# Substitutions in a minibinder against a Neisseria Knr4/Smi1-like protein

The target was a Knr4/Smi1-like domain-containing protein from an unclassified Neisseria, possibly represented by a single domain.

Target sequence: MHYTDRIAKLYALSEDEGCRNEAALAAAEKQAGGALPAALKQYLRRLGGSAAANQSFNRLLAATGYTRDSGDGFLIFCEEYQQAAVWGIRHEDSAAEDPPVYVCYNTAESGGWLLENEKLSAFLWKNALFNGTMEGLRFVANYVGEEPLPPAALQRIAERRQRLDELCDRGADYYTRGDTDAVVVCKNAAGEATGLFVGSQDQECFNELLDIFDSDDDWSYTSYDEENEE

Starting design, an 89-residue minibinder: MDELIEKIDEWEESEEFRELYLEKMAEYANGELTASEVLEEFESIIEEKFDITEETEEDEKKYDRYMNKMKKKYVGSILIAIIFRLIKE

Structure prediction before any mutation:
Amino acid sequence: MHYTDRIAKLYALSEDEGCRNEAALAAAEKQAGGALPAALKQYLRRLGGSAAANQSFNRLLAATGYTRDSGDGFLIFCEEYQQAAVWGIRHEDSAAEDPPVYVCYNTAESGGWLLENEKLSAFLWKNALFNGTMEGLRFVANYVGEEPLPPAALQRIAERRQRLDELCDRGADYYTRGDTDAVVVCKNAAGEATGLFVGSQDQECFNELLDIFDSDDDWSYTSYDEENEE
Amino acid sequence: MDELIEKIDEWEESEEFRELYLEKMAEYANGELTASEVLEEFESIIEEKFDITEETEEDEKKYDRYMNKMKKKYVGSILIAIIFRLIKE
Repeated sequence: MHYTDRIAKLYALSEDEGCRNEAALAAAEKQAGGALPAALKQYLRRLGGSAAANQSFNRLLAATGYTRDSGDGFLIFCEEYQQAAVWGIRHEDSAAEDPPVYVCYNTAESGGWLLENEKLSAFLWKNALFNGTMEGLRFVANYVGEEPLPPAALQRIAERRQRLDELCDRGADYYTRGDTDAVVVCKNAAGEATGLFVGSQDQECFNELLDIFDSDDDWSYTSYDEENEE
Repeated sequence: MDELIEKIDEWEESEEFRELYLEKMAEYANGELTASEVLEEFESIIEEKFDITEETEEDEKKYDRYMNKMKKKYVGSILIAIIFRLIKE
């Protein structure tokens, strides 16, 4: 199964939901001033119309038909919602099918471009998972604290979920249970798990995610903290 | 209260908010603030800027629901700053 179909399953998108037609892709290439990498077009073709996957926290600019030139050799195609980070593809890599992705952090002490992923497809996949756990999926929860997760919590994650090894890096590990949920485990410099972001489109699957902790009060935020106004 | 929430939403899209947001993310990334302190500071800034005061129980509940929604965005921002901190270190 192609990873874009896995994302579509996670977001409960029908076959026609989220798709972009070839005219929209051609317009995006015209705006960019040249061809976009094949992996980006393949993603946009299947998922480019999903605001939940592409705009819910990190904003995939290419999905709206707009990219920008960094001025120092990169095509910027994605940004964090306040531009604390931007992601780009080197201009000389644009002919590659699945080129590397770089990140530039926009803080007073940041500088330069750092490698984010060797393959654009891996970046797009993990970005859709992360956006999903933030707001893109109907039910989300997170823990952000200074203390590591209890070993029991980590065990509950791993018992029922596949670790997506191709997406994991120094900063985060990614898990799913058959594309019905998404789990992002954030790590500190010592490799300790100190943050946790989870989500699902399905309420029953989400209730199972909440069992990662012994008590619902252990979460920093859940979708259930927001009441319906009805 | 609905007009007040709309004003806060408009402010969140402003350059003023973006500059504040980037400042707090840098302070977190540098170890000057904890995650809890960042969240507390954002809440305090909103309450001071918009002069949030208790008017009725209904308004208080609506504001609290709104602030819970805002806090999840700030948690995501802290994750981005955590990743930056790891790369910087």

The site combined target loops around Gln82 and Thr107, a largely hydrophobic surface including Tyr105, Phe130, Val144 and Phe197, and an acidic edge around Glu226. The binder met it mainly through helices 2 and 4. Each step modified the incumbent, the best design up to that point. All structures and outcomes described here were computed and have not been verified by measurement.

## Ile87→Thr

The predicted grip of the Ile87→Thr variant neither tightened nor loosened, and the incumbent stayed. In binder helix 4, isoleucine had packed against target Leu114, whereas the smaller, polar threonine only grazed Leu114 and Tyr105. A new hydrogen bond from binder Thr34 to target Glu146 may have offset the lost packing.

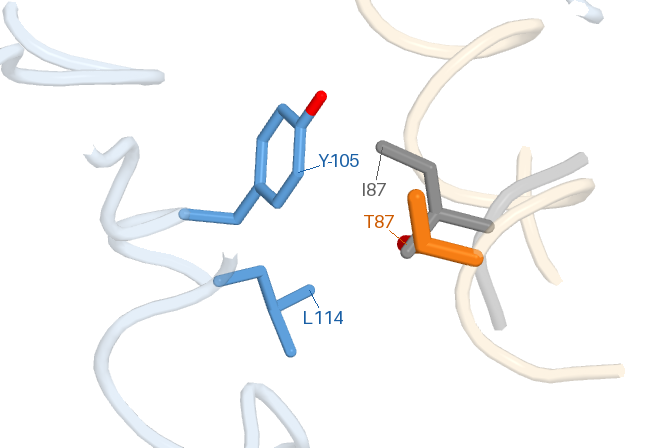
Ile87→Thr near Tyr105 and Leu114, with the old side chain gray, the new one orange and target residues blue. The close-ups each come from a single predicted structure, whose polar contacts are dashed; the description keeps to bonds found in a majority of the models.

## Lys69→Glu + Val75→Met

Binding was predicted to weaken, and this helix 4 pair was dropped. Lys69 had rested against target Glu226; glutamate put a negative charge near both Glu226 and Glu135, probably causing repulsion. Val75 had contacted target Val144 and Phe197, while the longer methionine kept Val144 but traded Phe197 for Asn142 and Ser220. Either substitution could have contributed.

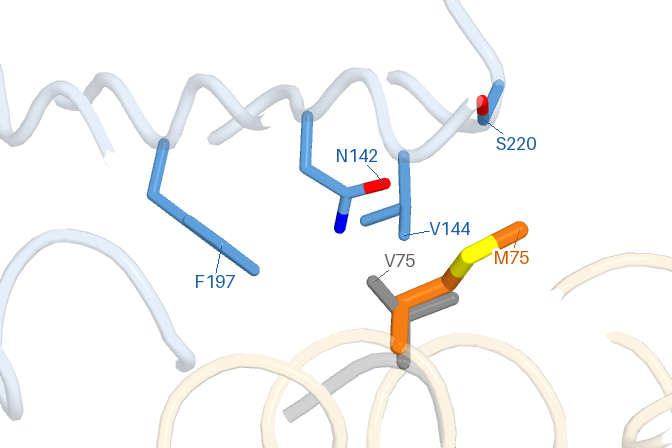
Val75→Met with target Asn142, Val144, Phe197 and Ser220.

## Arg65→Met + Leu86→Asp

The computed outcome was no real change in binding, so the incumbent remained. In helix 4, methionine replaced the salt bridge between Arg65 and target Glu227 with packing against Glu229. Asp86 kept leucine's contact with target Ala189, added Asn188 and hydrogen-bonded to the Ala189 backbone. The exposed backbone of this loop may explain its tolerance of a polar partner.

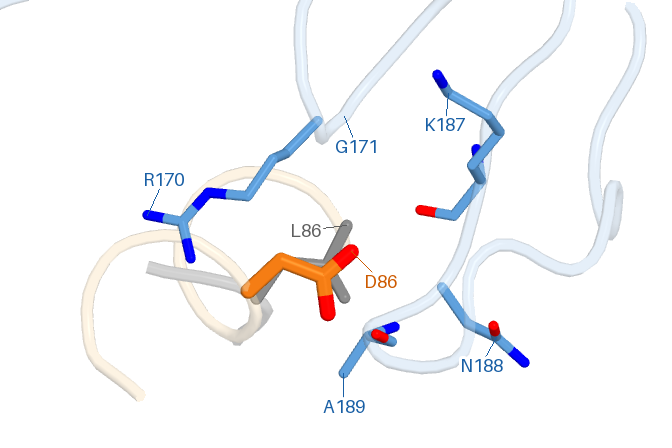
Leu86→Asp beside target Arg170, Asn188 and Ala189.

## Leu22→Glu + Asn68→Glu + Phe84→Trp + Leu86→Phe

This variant was predicted to lower affinity sharply and was discarded. No reliable bound arrangement emerged, so its contacts were unknown. Previously, Leu22 in helix 2 had touched target Ala84. In helix 4, Asn68 had lain at the fringe of target Tyr221 and Asp225, Phe84 against Tyr105, Thr107 and Ser110, and Leu86 against Ala189. Added negative charge near an acidic surface or the bulkier rings could have been responsible.

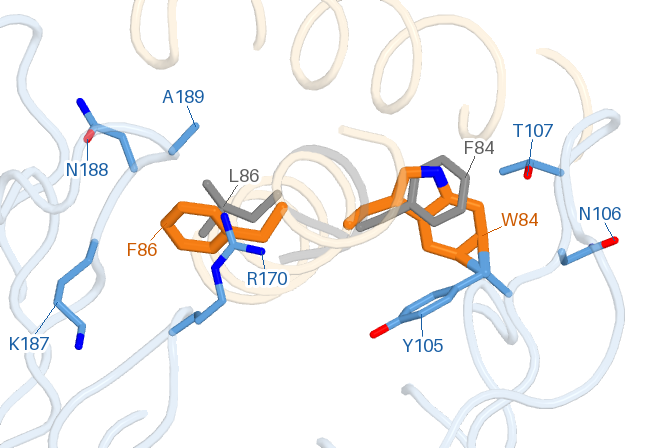
Phe84→Trp and Leu86→Phe with target Tyr105, Thr107, Arg170 and Ala189.

## Ala81→Leu + Ile82→Leu

These helix 4 substitutions were expected to improve binding, and the variant became the incumbent. Ala81 had lacked a stable partner, but leucine reached the ring of target Tyr105, plausibly burying more nonpolar surface. Position 82 remained peripheral, brushing target Gly171 as well as Lys187. Elsewhere, binder Arg18 gained a hydrogen bond to target Gln83, Arg65 gained one to the Asp225 backbone, and Lys73 met Phe57.

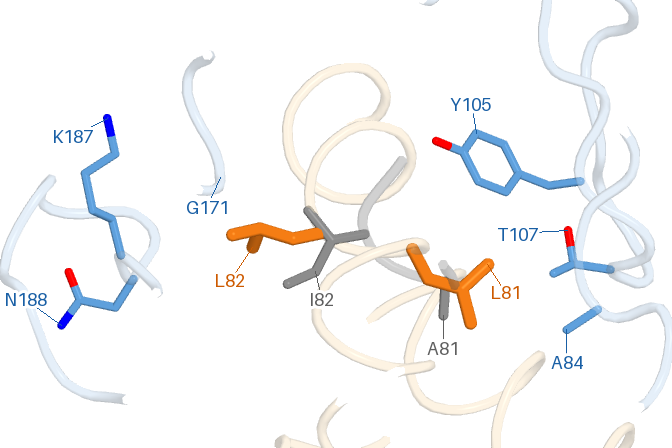
Ala81→Leu and Ile82→Leu near target Tyr105, Gly171 and Lys187, with the old binder laid onto the new pose.

## Tyr21→Met + Ile80→Ala + Leu86→Glu + Lys88→Arg

With these installed, the design was predicted to be a far inferior binder and was set aside. The complex could not be modelled with confidence. Tyr21 in helix 2 had hydrogen-bonded to target Glu80 and lain along Glu80, Tyr81 and Gln82. In helix 4, Ile80 had nestled among target Phe57, Glu80, Trp87 and Phe130, Leu86 had touched Arg170 and Ala189, and Lys88 had paired with Glu109. Alanine at 80 probably left the aromatic pocket underfilled, although that effect was not isolated.

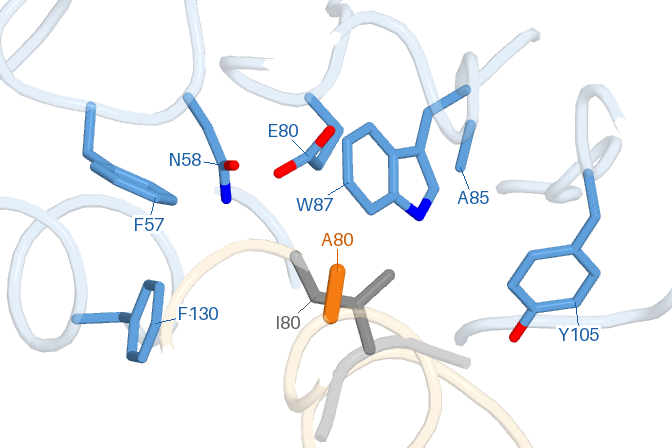
Ile80→Ala among target Phe57, Glu80, Trp87, Tyr105 and Phe130.

## Arg18→Phe

The modelled grip of the Arg18→Phe variant loosened, and arginine was retained. From helix 2, it had packed against target Gln82 and hydrogen-bonded to Gln83. Phenylalanine, whose ring cannot donate such a bond, made only glancing contact with Gln82. Binder Tyr21 also lost its packing with target Glu80 and Tyr81, suggesting that the disturbance spread along the loop.

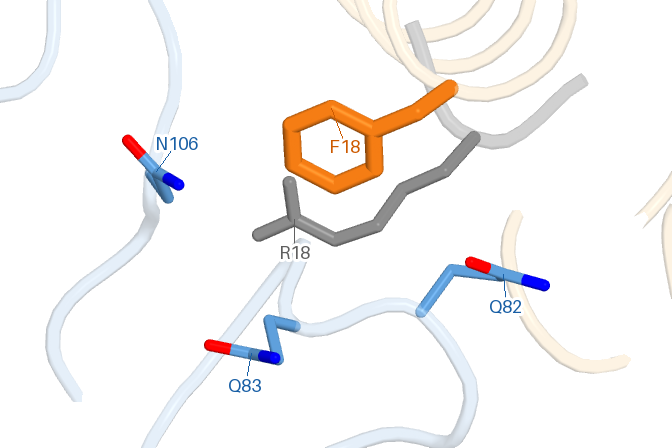
Arg18→Phe beside target Gln82, Gln83 and Asn106.

## Phe17→Pro + Leu81→Ala

Predicted binding fell far below that of the incumbent, which was kept. Proline lost the contact of Phe17 with target Gln82 and probably distorted helix 2, since it lacks a backbone NH. Alanine at 81 scarcely reached target Tyr105. Binder Ser77 gained a hydrogen bond to target Gln82, but those from Arg18 to Gln83 and Tyr21 to Glu80 disappeared.

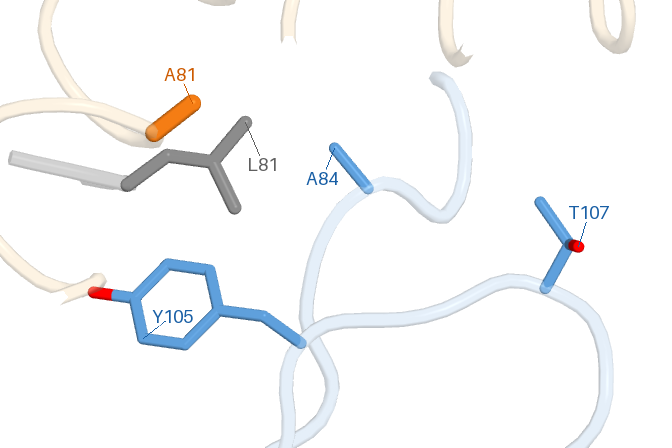
Leu81→Ala with target Ala84, Tyr105 and Thr107.

## Val75→Ala

The computed outcome of Val75→Ala was a gain in binding, and it was carried forward. Valine had contacted target Val144 and Phe197, while alanine touched only Val144. However, binder Lys72 gained a hydrogen bond to the target Thr133 backbone, and Leu82 settled against Gly171. The smaller side chain may have let helix 4 seat better, consistent with the earlier loss in the variant containing Met75.

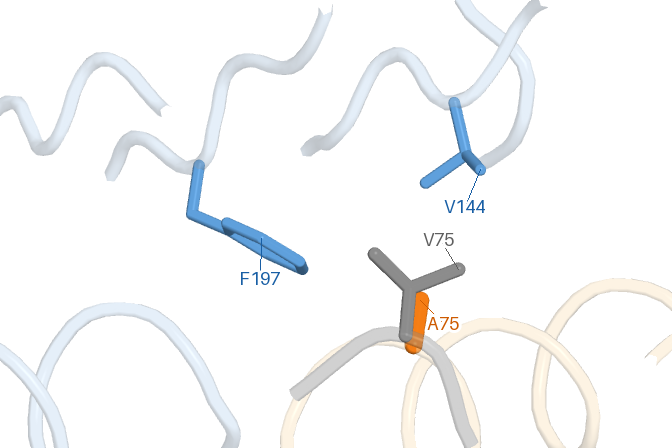
Val75→Ala facing target Val144 and Phe197.

## Tyr21→Ala + Lys69→Phe

This variant was predicted to be strongly affinity-lowering and was dropped. Alanine gave up all of Tyr21's contacts with the target loop from Glu80 to Gln82, and binder Glu12, Phe17 and Arg18 lost contacts with Gln82. Phe69 still lay against target Tyr221 and Glu226 but could not form lysine's salt bridge to Glu226. New contacts from binder Lys73, Leu79 and Leu81 apparently did not compensate.

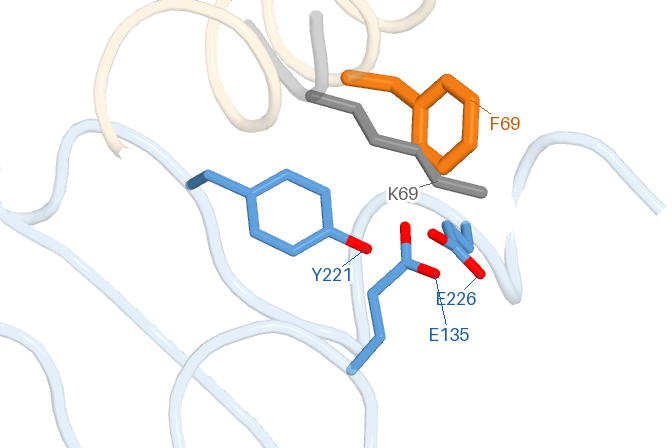
Lys69→Phe near target Glu135, Tyr221 and Glu226.

## Tyr21→His + Phe84→Leu

The pair was expected to improve binding and entered the incumbent. His21 kept contact with target Gln82 but gave up Tyr81 and the hydrogen bond to Glu80. Leu84 kept target Tyr105 and lost Ser110. These reduced contacts did not explain the gain. Binder Ala75 shifted from target Val144 to Phe197, which Leu79 also engaged, so the smaller residues may have allowed a favorable repositioning.

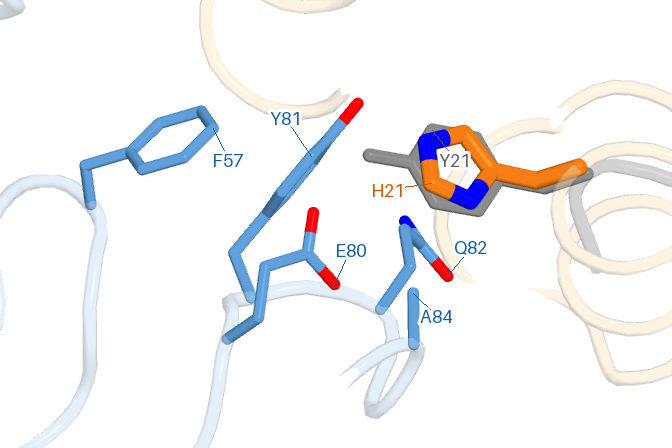
Tyr21→His with target Phe57, Glu80, Tyr81 and Gln82.

## Met25→His + Leu81→Glu + Leu84→Tyr + Leu86→Asp

With these four in place, the design was modelled as a much poorer binder and was discarded. His25 in helix 2 largely lost methionine's contact with target Thr107, and Glu81 only skimmed Tyr105 and Thr107, where leucine had packed. Tyr84 added target Leu114 to its Tyr105 contact, and Asp86 formed hydrogen bonds with Arg170 and the Ala189 backbone. Because Asp86 had been tolerated in an earlier pair, lost nonpolar packing around Tyr105 and Thr107 seemed the likelier cause.

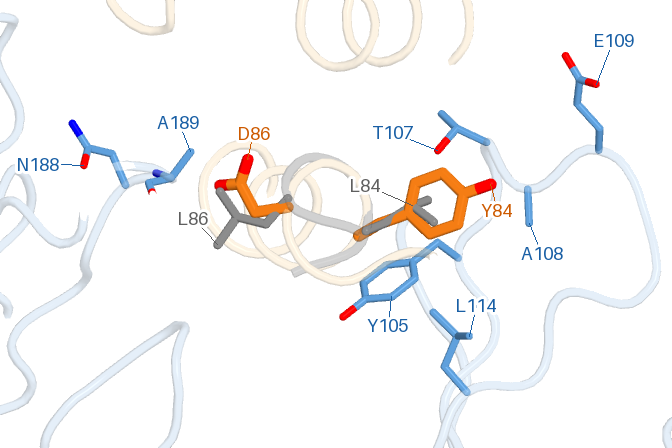
Leu84→Tyr and Leu86→Asp with target Tyr105, Leu114, Asn188 and Ala189.

## Glu12→Tyr + Ala26→Gln + Lys62→Asn + Ile83→Met

The predicted grip loosened greatly, and the incumbent stood. No dependable placement on the target was found, leaving the cause unresolved. Glu12 in helix 1 had hydrogen-bonded to target Tyr81 and, through its backbone, to Gln82, while Ala26 in helix 2 had sat against Thr107. Larger side chains could have disrupted either spot. In helix 4, Lys62 had grazed target Glu229 and Ile83 had contacted Arg170.

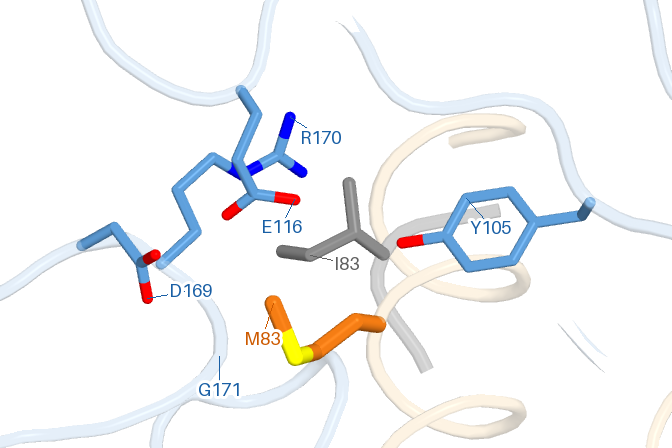
Ile83→Met near target Tyr105, Asp169, Arg170 and Gly171.

## His21→Pro + Leu79→Tyr

Binding was predicted to weaken greatly, and neither substitution was kept. Pro21 still touched target Gln82 but probably strained helix 2; the contacts from binder Glu12 to Gln82 and Ala26 to Thr107 were lost. Leu79 had lain among target Phe130, Cys186 and Phe197. Tyrosine left Phe130, extended to Val144 and Gly195, and hydrogen-bonded to Thr194. These added contacts did not rescue the pair.

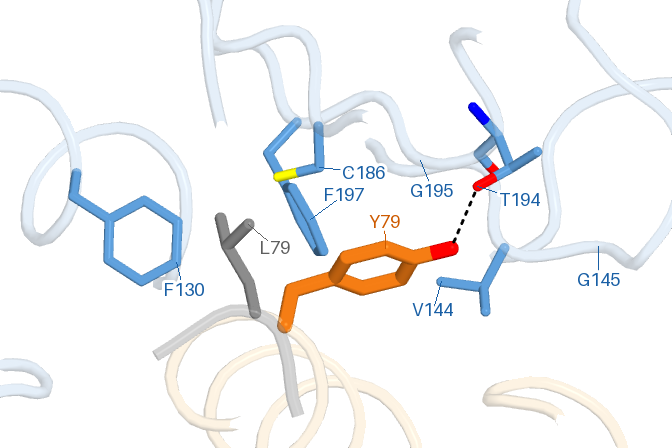
Leu79→Tyr with target Phe130, Val144, Cys186, Thr194 and Phe197.

## Arg65→His + Leu79→Gln + Ile83→Gly + Lys88→Leu

The computed outcome was a gain in binding, and all four helix 4 substitutions were adopted. His65 exchanged arginine's hydrogen bond to the target Asp225 backbone for broader packing on Tyr221, Asp225 and Glu226. Gln79 left target Phe130 and Phe197, kept Cys186 and hydrogen-bonded to the Gly171 backbone, which plausibly satisfied its polar amide. Gly83 lost target Arg170 and only brushed Tyr105. Leu88 rested against target Glu109, where lysine no longer had a stable contact. Binder Leu22 and Leu84 also gained target Asn106 and Thr107, respectively. The individual contributions could not be separated.

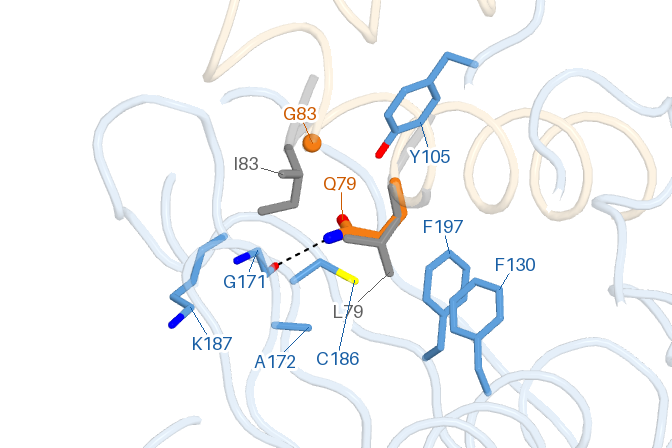
Leu79→Gln and Ile83→Gly with target Tyr105, Phe130, Gly171, Cys186 and Phe197.

## The resulting design

The best design carried Tyr21→His + Arg65→His + Val75→Ala + Leu79→Gln + Ala81→Leu + Ile82→Leu + Ile83→Gly + Phe84→Leu + Lys88→Leu. It was predicted to bind far better than the starting design, with a confidently modelled interface.

Final sequence: MDELIEKIDEWEESEEFRELHLEKMAEYANGELTASEVLEEFESIIEEKFDITEETEEDEKKYDHYMNKMKKKYAGSIQILLGLRLILE

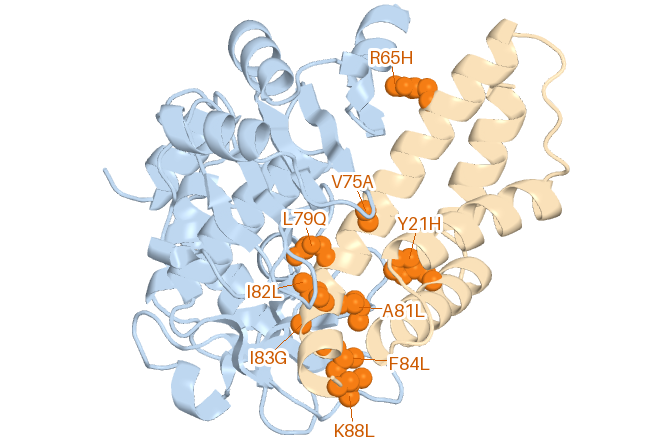
The final complex, with the target pale blue, the binder pale orange and side chains that differ from the start as orange spheres.

## What the target wants from a binder

The predictions favored a helix 4 with aliphatic side chains against the target's aromatic residues: Ile80 among Phe57, Trp87 and Phe130, and Leu81 and Leu84 on Tyr105. They favored a small residue at binder position 75, opposite target Phe197, and accommodated glutamine at 79, within reach of the Gly171 backbone. At the acidic edge, the preferred design kept Lys69 paired with target Glu226 and Lys72 bonded to the backbone of Thr133 and Met134. Binder positions 86 and 87 appeared to tolerate some polar residues.

Along the target loop around Gln82, the predictions favored keeping binder Glu12, Phe17 and Arg18, with histidine or tyrosine at 21. Variants with proline in helix 2, alanine at 80, glutamate at 69 or 81, or larger aromatics at 79 and 84 were all predicted to bind less well. Those warnings remained tentative, because each came from a combined variant; only the gain from Val75→Ala and the loss from Arg18→Phe could be assigned to single substitutions.